Designing a nanobody against a CdiI immunity protein from Nocardioides

The site on this CdiI immunity protein domain-containing protein from Nocardioides posed a mixed chemical problem. Hydrophobic side chains on its helices lay beside acidic groups and loops with exposed backbone. A binder had to cover the greasy surfaces while offering hydrogen-bond partners to the polar atoms it took away from water.

The target sequence: MPRTPAFEQLGGAYFHQDWPYDFETPQDVVEDFFRDEPDAGPELLDQVEQLLAAGLTDDELGQAMQRAGFCLDPTGLGLTNRVWLEDLARLAREQIGQEPTSRG

The starting nanobody sequence: EVQLVESGGGLVQPGGSLRLSCAASDYTSSIRSMGWYRQAPGKGREFVAAIFRGGSTYYADSVKGRFTISRDNSKNTVYLQMNSLRAEDTAVYYCAAFVYRGTWESYWGQGTQVTVSS

A model of the two together, with the target as the first chain:
């Protein structure tokens, strides 16, 4: 069975039409995604870094998010698409860097 | 309706500091984020900083390390502390609030002038 890539899984399954009723912020949605998919960090980071490096305008970055299934428009929350995607890359890096055993 | 009133703008020398305030006169639980945006003469409006419900903050690269956004929930007021100001920070600064009520809506203040000059 083909696997949905991490960016498309985050967009289509987690940033669905009703996400603002279930979560206060986009970061909460991303945290929920990584709770379910703790190993998705490397693939997600690679996809996001490729988008950020592709020479796209902010509108084109938004279109890429829509094509991946996101019902998130960062500009509707007062961000640029680039600023939000840069933060998503940061969150993915943090997920990759988590130790196998958490320190309390 | 969310109404926003900015204050704190003015004339300051390079290297100086200013603190902008934005008071929401009718705060609601529908506000998901508030932020600061600026427009210099002859340029488009640009993102400066935002703070989300729950406390996460975001900054434009050009202001990271110099500007800090914060919120006083008891006063429904958002602040922008601007340090190490430069001539290129000269602009009208606008406060905005972003609301979800089945669709995304935005509300904007009238703006406050910041001028950085010797």
């Amino acid at each position: 069975m083909p696997r949905t890539p991490a960016f498309e899984q985050l967009g289509g399954a987690y940033f669905h039409q009703d996400w603002p009723y279930d979560f206060e912020t986009p970061q909460d949605v991303v945290e929920d995604f990584f709770r379910d998919e703790p190993d998705a960090g490397p693939e997600l980071l690679d996809q996001v870094e490729q988008l950020l490096a592709a020479g796209l305008t902010d509108d084109e970055l938004g279109q890429a998010m829509q094509r991946a299934g996101f019902c998130l428009d960062p500009t509707g929350l007062g961000l640029t698409n680039r600023v939000w995607l840069e933060d998503l890359a940061r969150l993915a890096r943090e997920q990759i860097g988590q130790e196998p055993t958490s320190r309390g | 309706e969310v109404q926003l009133v900015e204050s704190g703008g003015g004339l300051v020398q390079p290297g100086g500091s200013l603190r902008l305030s934005c008071a929401a006169s009718d705060y609601t639980s529908s506000i998901r984020s508030m932020g600061w945006y600026r427009q210099a003469p002859g340029k488009g409006r640009e993102f400066v900083a935002a703070i989300f419900r729950g406390g996460s903050t975001y900054y434009a690269d050009s202001v990271k390390g110099r500007f800090t956004i914060s919120r006083d929930n008891s006063k429904n007021t958002v602040y922008l502390q601007m340090n190490s100001l430069r001539a290129e920070d000269t602009a009208v600064y606008y406060c905005a609030a972003f609301v979800y009520r089945g669709t995304w809506e935005s509300y904007w203040g009238q703006g406050t002038q910041v001028t950085v000059s010797s």

All structures were computer models, and the effects on binding were predicted from them rather than measured. Residues are numbered sequentially along each chain, not by an antibody scheme.

The starting binder used its framework as well as its three binding loops, CDR1 to CDR3. Binder residues R32, S33 and Y37 hydrogen-bonded to the target's backbone. The binder's F47, F52 and Y58 gathered around target L79, while its CDR3 residues F98, Y100 and W104 covered target W19 to Y21 and G76 to G78. Each step was made on, and compared with, the best design so far, called the reference.

Step 1 replaced F with Y at position 98, in CDR3. In the model, this rendered the binder less sticky toward the target. Both rings rested against target G76, L77 and G78, so the contacts did not explain the loss. One possibility was that the added hydroxyl gave up water without finding a partner. The starting design remained the reference.

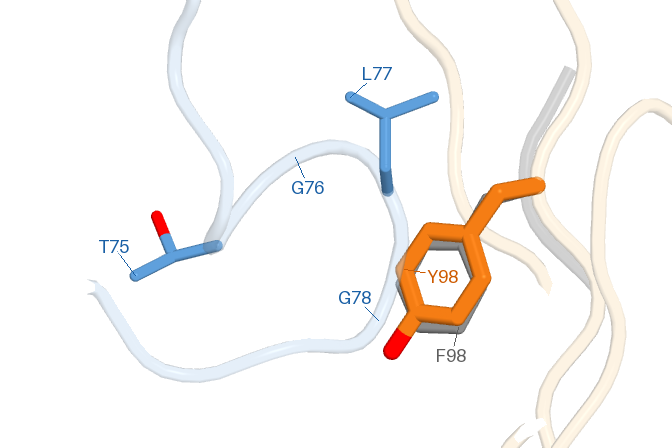
F to Y at position 98 beside target T75 to G78, with the old side chain in gray, the new one in orange and target residues in blue. Dashes in these pictures mark polar contacts in a single prediction; the text goes by what most predictions agree on, which may be fewer bonds.

Step 2 made two CDR2 replacements, R to S at position 53 and S to T at position 56. Due to this pair, the predicted interaction was reinforced. The long arginine had only leaned against target E24, whereas serine hydrogen-bonded to it. Threonine, with its extra methyl group, settled against target Q27, which the old serine had just grazed. A short donor can engage a carboxylate with little loss of flexibility, although this step alone could not assign the credit. Both replacements entered the new reference.

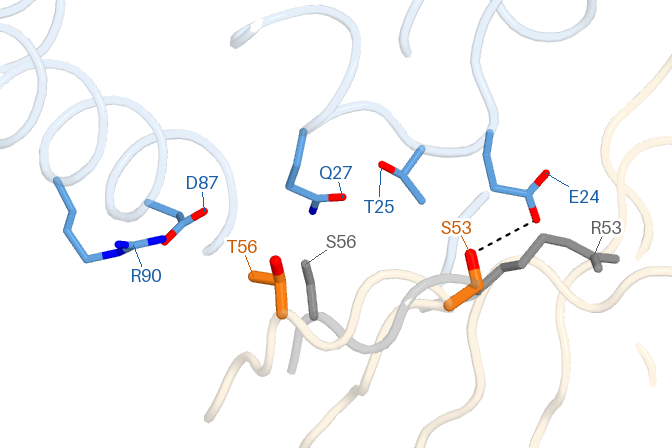
R to S at position 53 and S to T at position 56, with target E24, T25 and Q27.

Step 3 combined S to V at position 30, in CDR1, with F to L at position 98. For this variant, the computed strength of binding shrank sharply. In the reference, binder S30 had skimmed target E24, and binder F98 had lain against target L77 and G78. The variant could not be placed reliably on the target, so its contacts were unknown. Neither replacement was kept.

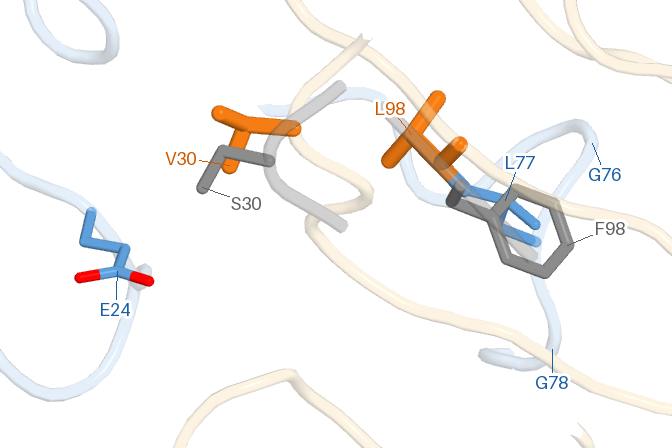
S to V at position 30 and F to L at position 98, with target E24 and G76 to G78.

Step 4 made the replacement of F to L at position 98 alone. In the prediction, it left the binder far less sticky. Leucine still met target L77 but no longer G78, and binder S33 lost its hydrogen bond to the backbone of target L77. Leucine is hydrophobic but branched, and it probably could not lie along a glycine-rich stretch as a flat ring can. This replacement could by itself have accounted for the previous result, and it was dropped.

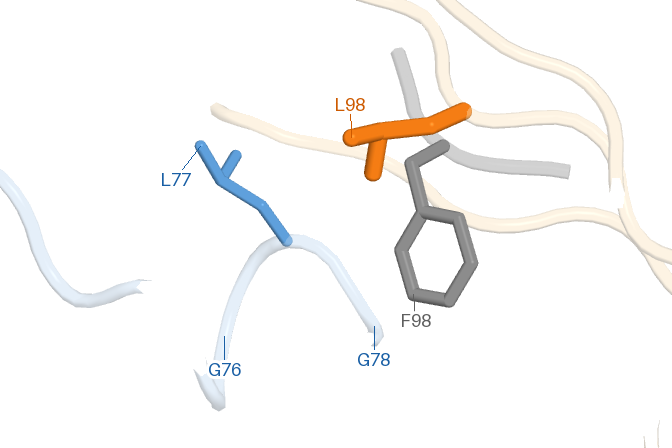
F to L at position 98, with target G76, L77 and G78.

Step 5 paired R to Y at position 32, in CDR1, with G to N at position 54, in CDR2. With these replacements, the modelled interaction was badly undermined. Arginine had hydrogen-bonded to the backbone of target P20, F23 and E24 and formed a salt bridge with E24. Tyrosine bonded to the backbone of target F23, E24 and T25 and reached W19, while asparagine pressed against target T25. However, the salt bridge was gone, as was the hydrogen bond from binder S53 to target E24. The new contacts apparently did not repay those losses, and the reference stood.

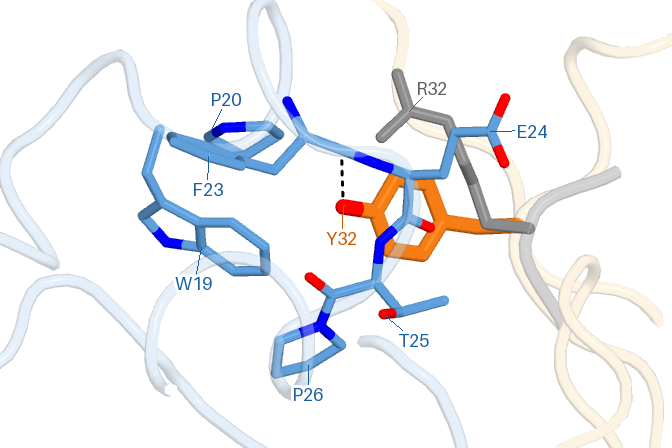
R to Y at position 32, with target W19, P20 and F23 to P26.

Step 6 joined R to Y at position 32 with S to R at position 53. The expected strength of binding fell steeply. Tyrosine touched target P20 and E24, but of the old backbone bonds it kept only the one to P20. The new arginine hardly reached target E24, to which serine had been bonded. A positive charge in CDR2 thus seemed no substitute for the one removed from CDR1, and the pair was set aside.

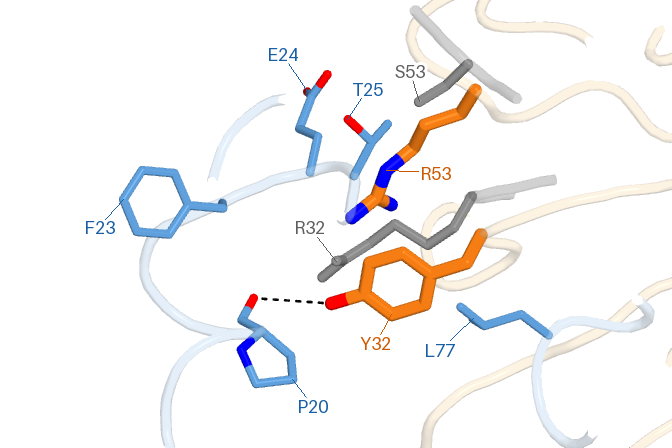
R to Y at position 32 and S to R at position 53, with target P20, F23, E24 and T25.

Step 7 replaced Y with N at position 58, in CDR2. This was predicted to render the binder much less sticky. Tyrosine had done two jobs, packing against target L79, V83 and D87 and hydrogen-bonding to target Q27 and D87. No dependable binding arrangement emerged for the variant. Asparagine can form hydrogen bonds, but it presumably lacked both the reach and the hydrophobic face needed here. Tyrosine stayed.

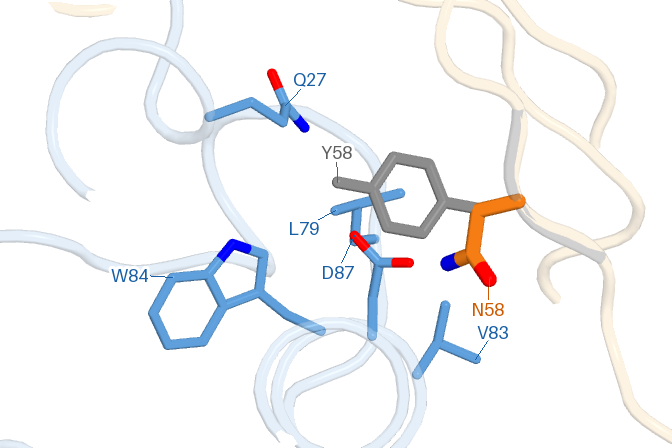
Y to N at position 58, with the variant laid onto the reference's pose beside target Q27, L79, V83 and D87.

Step 8 replaced F with M at position 98. Due to this replacement, the computed interaction was severely weakened. Methionine contacted target G76 as well as the L77 and G78 that phenylalanine had covered, and binder F47 gained contact with target G78, so the contacts offered no explanation. Together with the leucine result, this suggested that the ring's rigid, flat shape mattered beyond its greasiness. The reference kept phenylalanine.

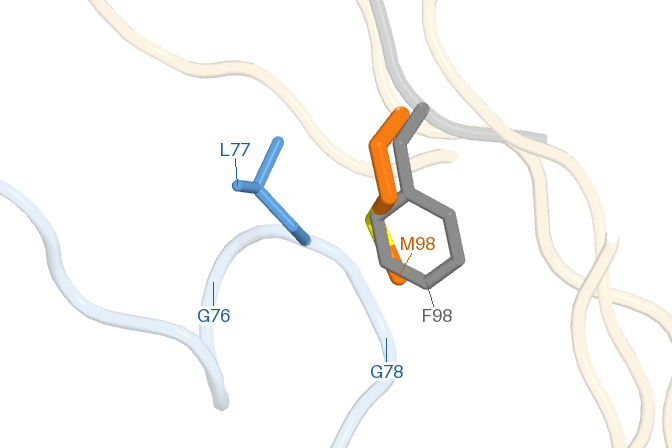
F to M at position 98, with target G76, L77 and G78.

Step 9 brought together R to F at position 32 and A to F at position 50, in CDR2. For this variant, predicted binding strength shrank greatly, and no trustworthy complex was obtained. A phenylalanine side chain could supply neither arginine's hydrogen bonds nor its charge pairing with target E24. Binder A50 had only brushed target L79, and a ring there may have crowded the interface. The two effects could not be separated, and both replacements were discarded.

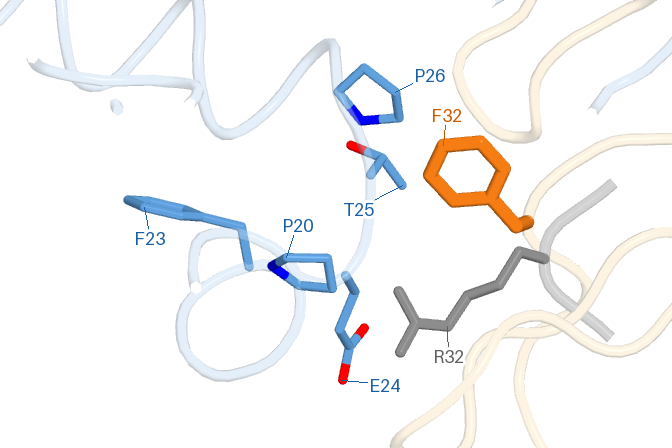
R to F at position 32, with target P20 and F23 to P26.

Step 10 combined R to S at position 32 with S to P at position 106, in CDR3. By computation, these made the binder far less sticky, and its position on the target became uncertain. Serine was probably too short to span target P20, F23 and E24 as arginine had. Binder S106 had made no consistent contact, but proline could have altered the loop's shape, so the loss could not be laid on position 32 alone. The reference was unchanged.

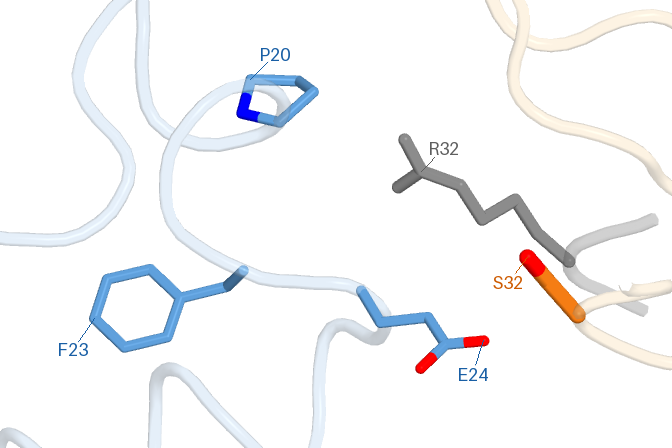
R to S at position 32, with target P20, F23 and E24.

Step 11 replaced G with Y at position 54. As a result, the modelled interaction was undermined. Glycine had lightly touched target T25, and the much larger tyrosine made only glancing contact with target D28. The ring gained little packing and may have cost the loop some of the backbone freedom that glycine allows. Glycine was retained.

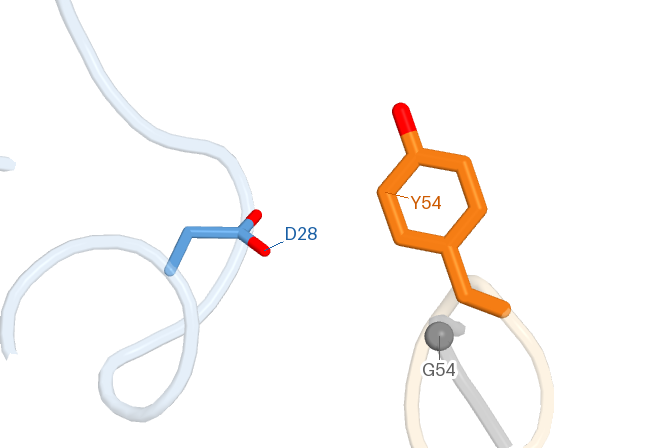
G to Y at position 54, with target D28.

Step 12 paired S to R at position 53 with G to S at position 54. For this pair, the expected strength of binding shrank. Arginine formed a salt bridge with target E24 in place of serine's hydrogen bond, while position 54 still only grazed target T25. An exposed salt bridge may not repay the cost of ordering a long side chain, though losing glycine could also have been responsible. Neither replacement was carried forward.

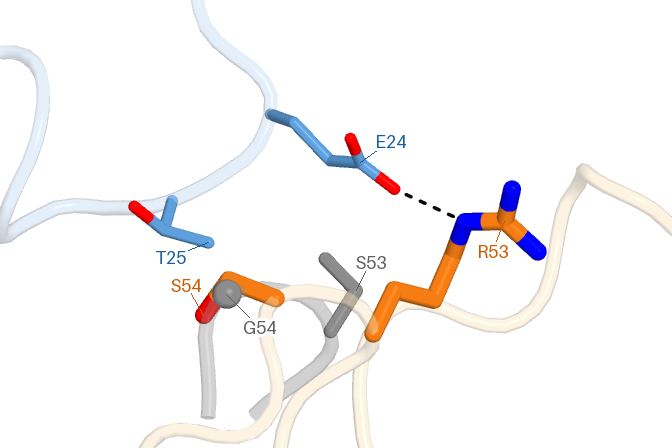
S to R at position 53 and G to S at position 54, with target E24 and T25.

Step 13 made the replacements Y to F at position 58 and F to V at position 98. In the model, they rendered the binder much less sticky. Phenylalanine preserved the packing against target L79, V83 and D87 but, lacking a hydroxyl, lost the hydrogen bonds to Q27 and D87. Valine, like leucine earlier, met target L77 and missed G78. Either loss could have mattered, so the hydroxyl's own worth remained unsettled. The reference held.

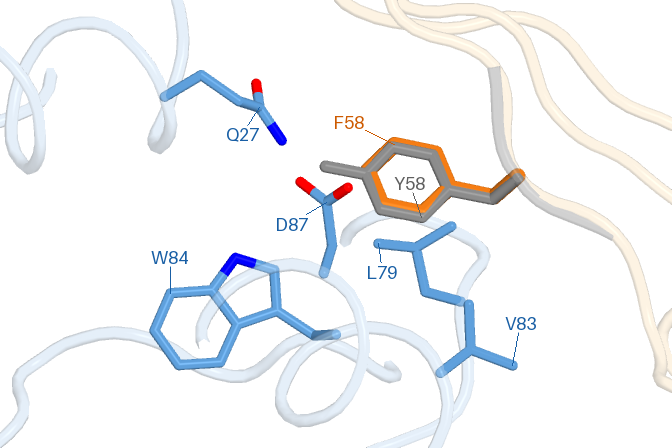
Y to F at position 58, with target Q27, L79, V83 and D87.

Step 14 joined S to W at position 53 with G to P at position 102, in CDR3. Due to these replacements, the predicted interaction was heavily undermined. Bulky tryptophan scarcely met target E24 and did not reproduce serine's hydrogen bond. Proline, like the glycine before it, just brushed target Y21, so any harm it did more likely came from restricting the loop. Both were left behind.

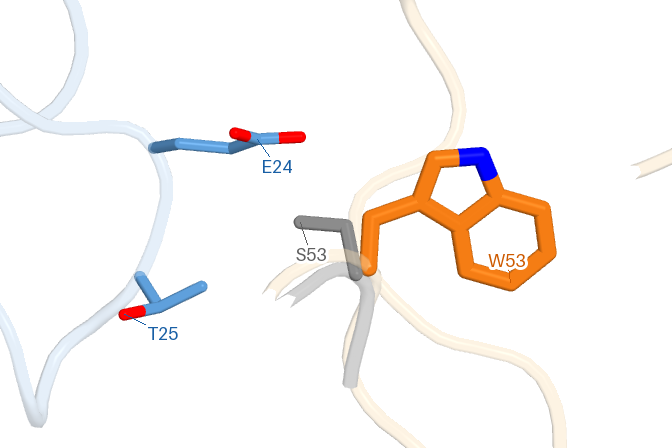
S to W at position 53, with target E24 and T25.

Step 15 replaced Y with F at position 100, in CDR3. For this variant, the computed strength of binding grew. Both rings lay against target P20 and Y21, so the contacts did not reveal why. The hydroxyl had made no hydrogen bond to the target, and removing it plausibly made the ring cheaper to bury. This variant became the reference.

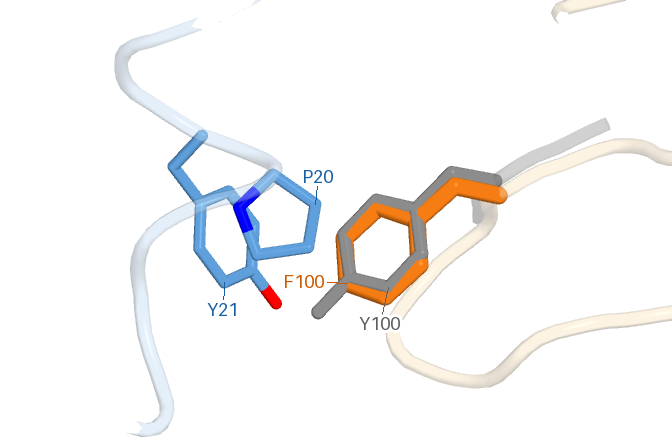
Y to F at position 100, with target P20 and Y21.

Step 16 replaced T with S at position 56. In the prediction, the binder was left about as sticky as before. Serine rested against target Q27 just as threonine had, so the methyl group appeared to add little. This hinted that position 53 had supplied most of the gain in step 2. The reference kept threonine.

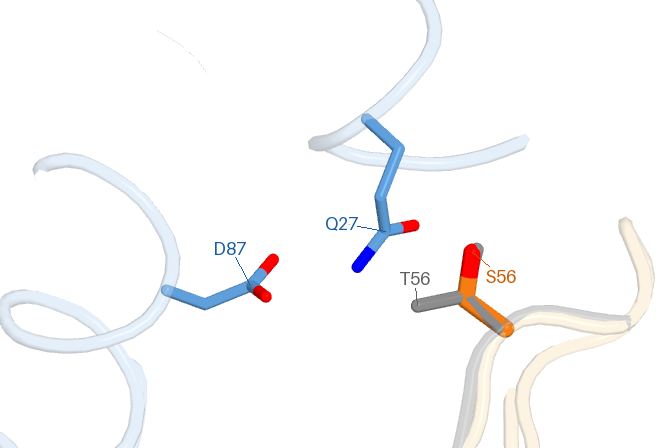
T to S at position 56, with target Q27 and D87.

The best design was therefore the one from step 15, carrying R to S at position 53, S to T at position 56 and Y to F at position 100. It was predicted to bind far better than the start, and its interface was modelled with confidence.

The final sequence: EVQLVESGGGLVQPGGSLRLSCAASDYTSSIRSMGWYRQAPGKGREFVAAIFSGGTTYYADSVKGRFTISRDNSKNTVYLQMNSLRAEDTAVYYCAAFVFRGTWESYWGQGTQVTVSS

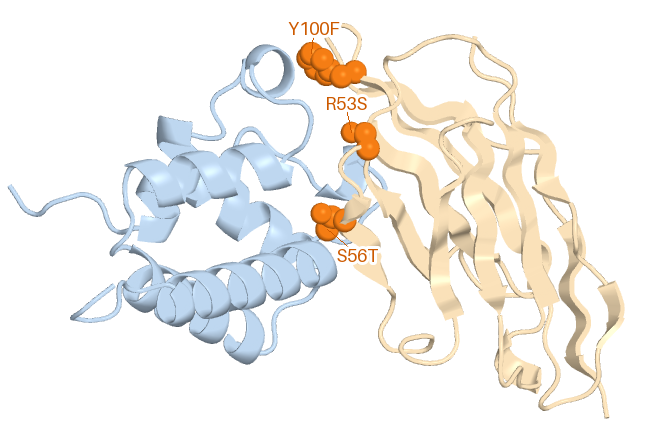
The whole final complex, with the target in pale blue, the binder in pale orange and the side chains that differ from the start as orange spheres.

Around the target's acidic E24, the predictions favored arginine at binder position 32, bonding to the nearby backbone, and a small hydrogen-bond donor, serine, at 53. Every variant lacking R32 fared far worse, although each also carried another replacement. Binder position 56 accepted serine or threonine. Position 58 did best with tyrosine, which covered target L79 and V83 while bonding to Q27 and D87. The binder's S33, Y37, F47, F52 and W104 also supported the modelled interface but were never varied, nor was its D61, which sat near the like charge of target E86.

In CDR3, the predictions favored plain phenylalanine rings, at position 98 against target L77 and G78 and at position 100 against target P20 and Y21. They argued against aliphatic side chains at 98, a short polar one at 58, a bulky one at 54, and ring hydroxyls where the target offered no hydrogen-bond partner.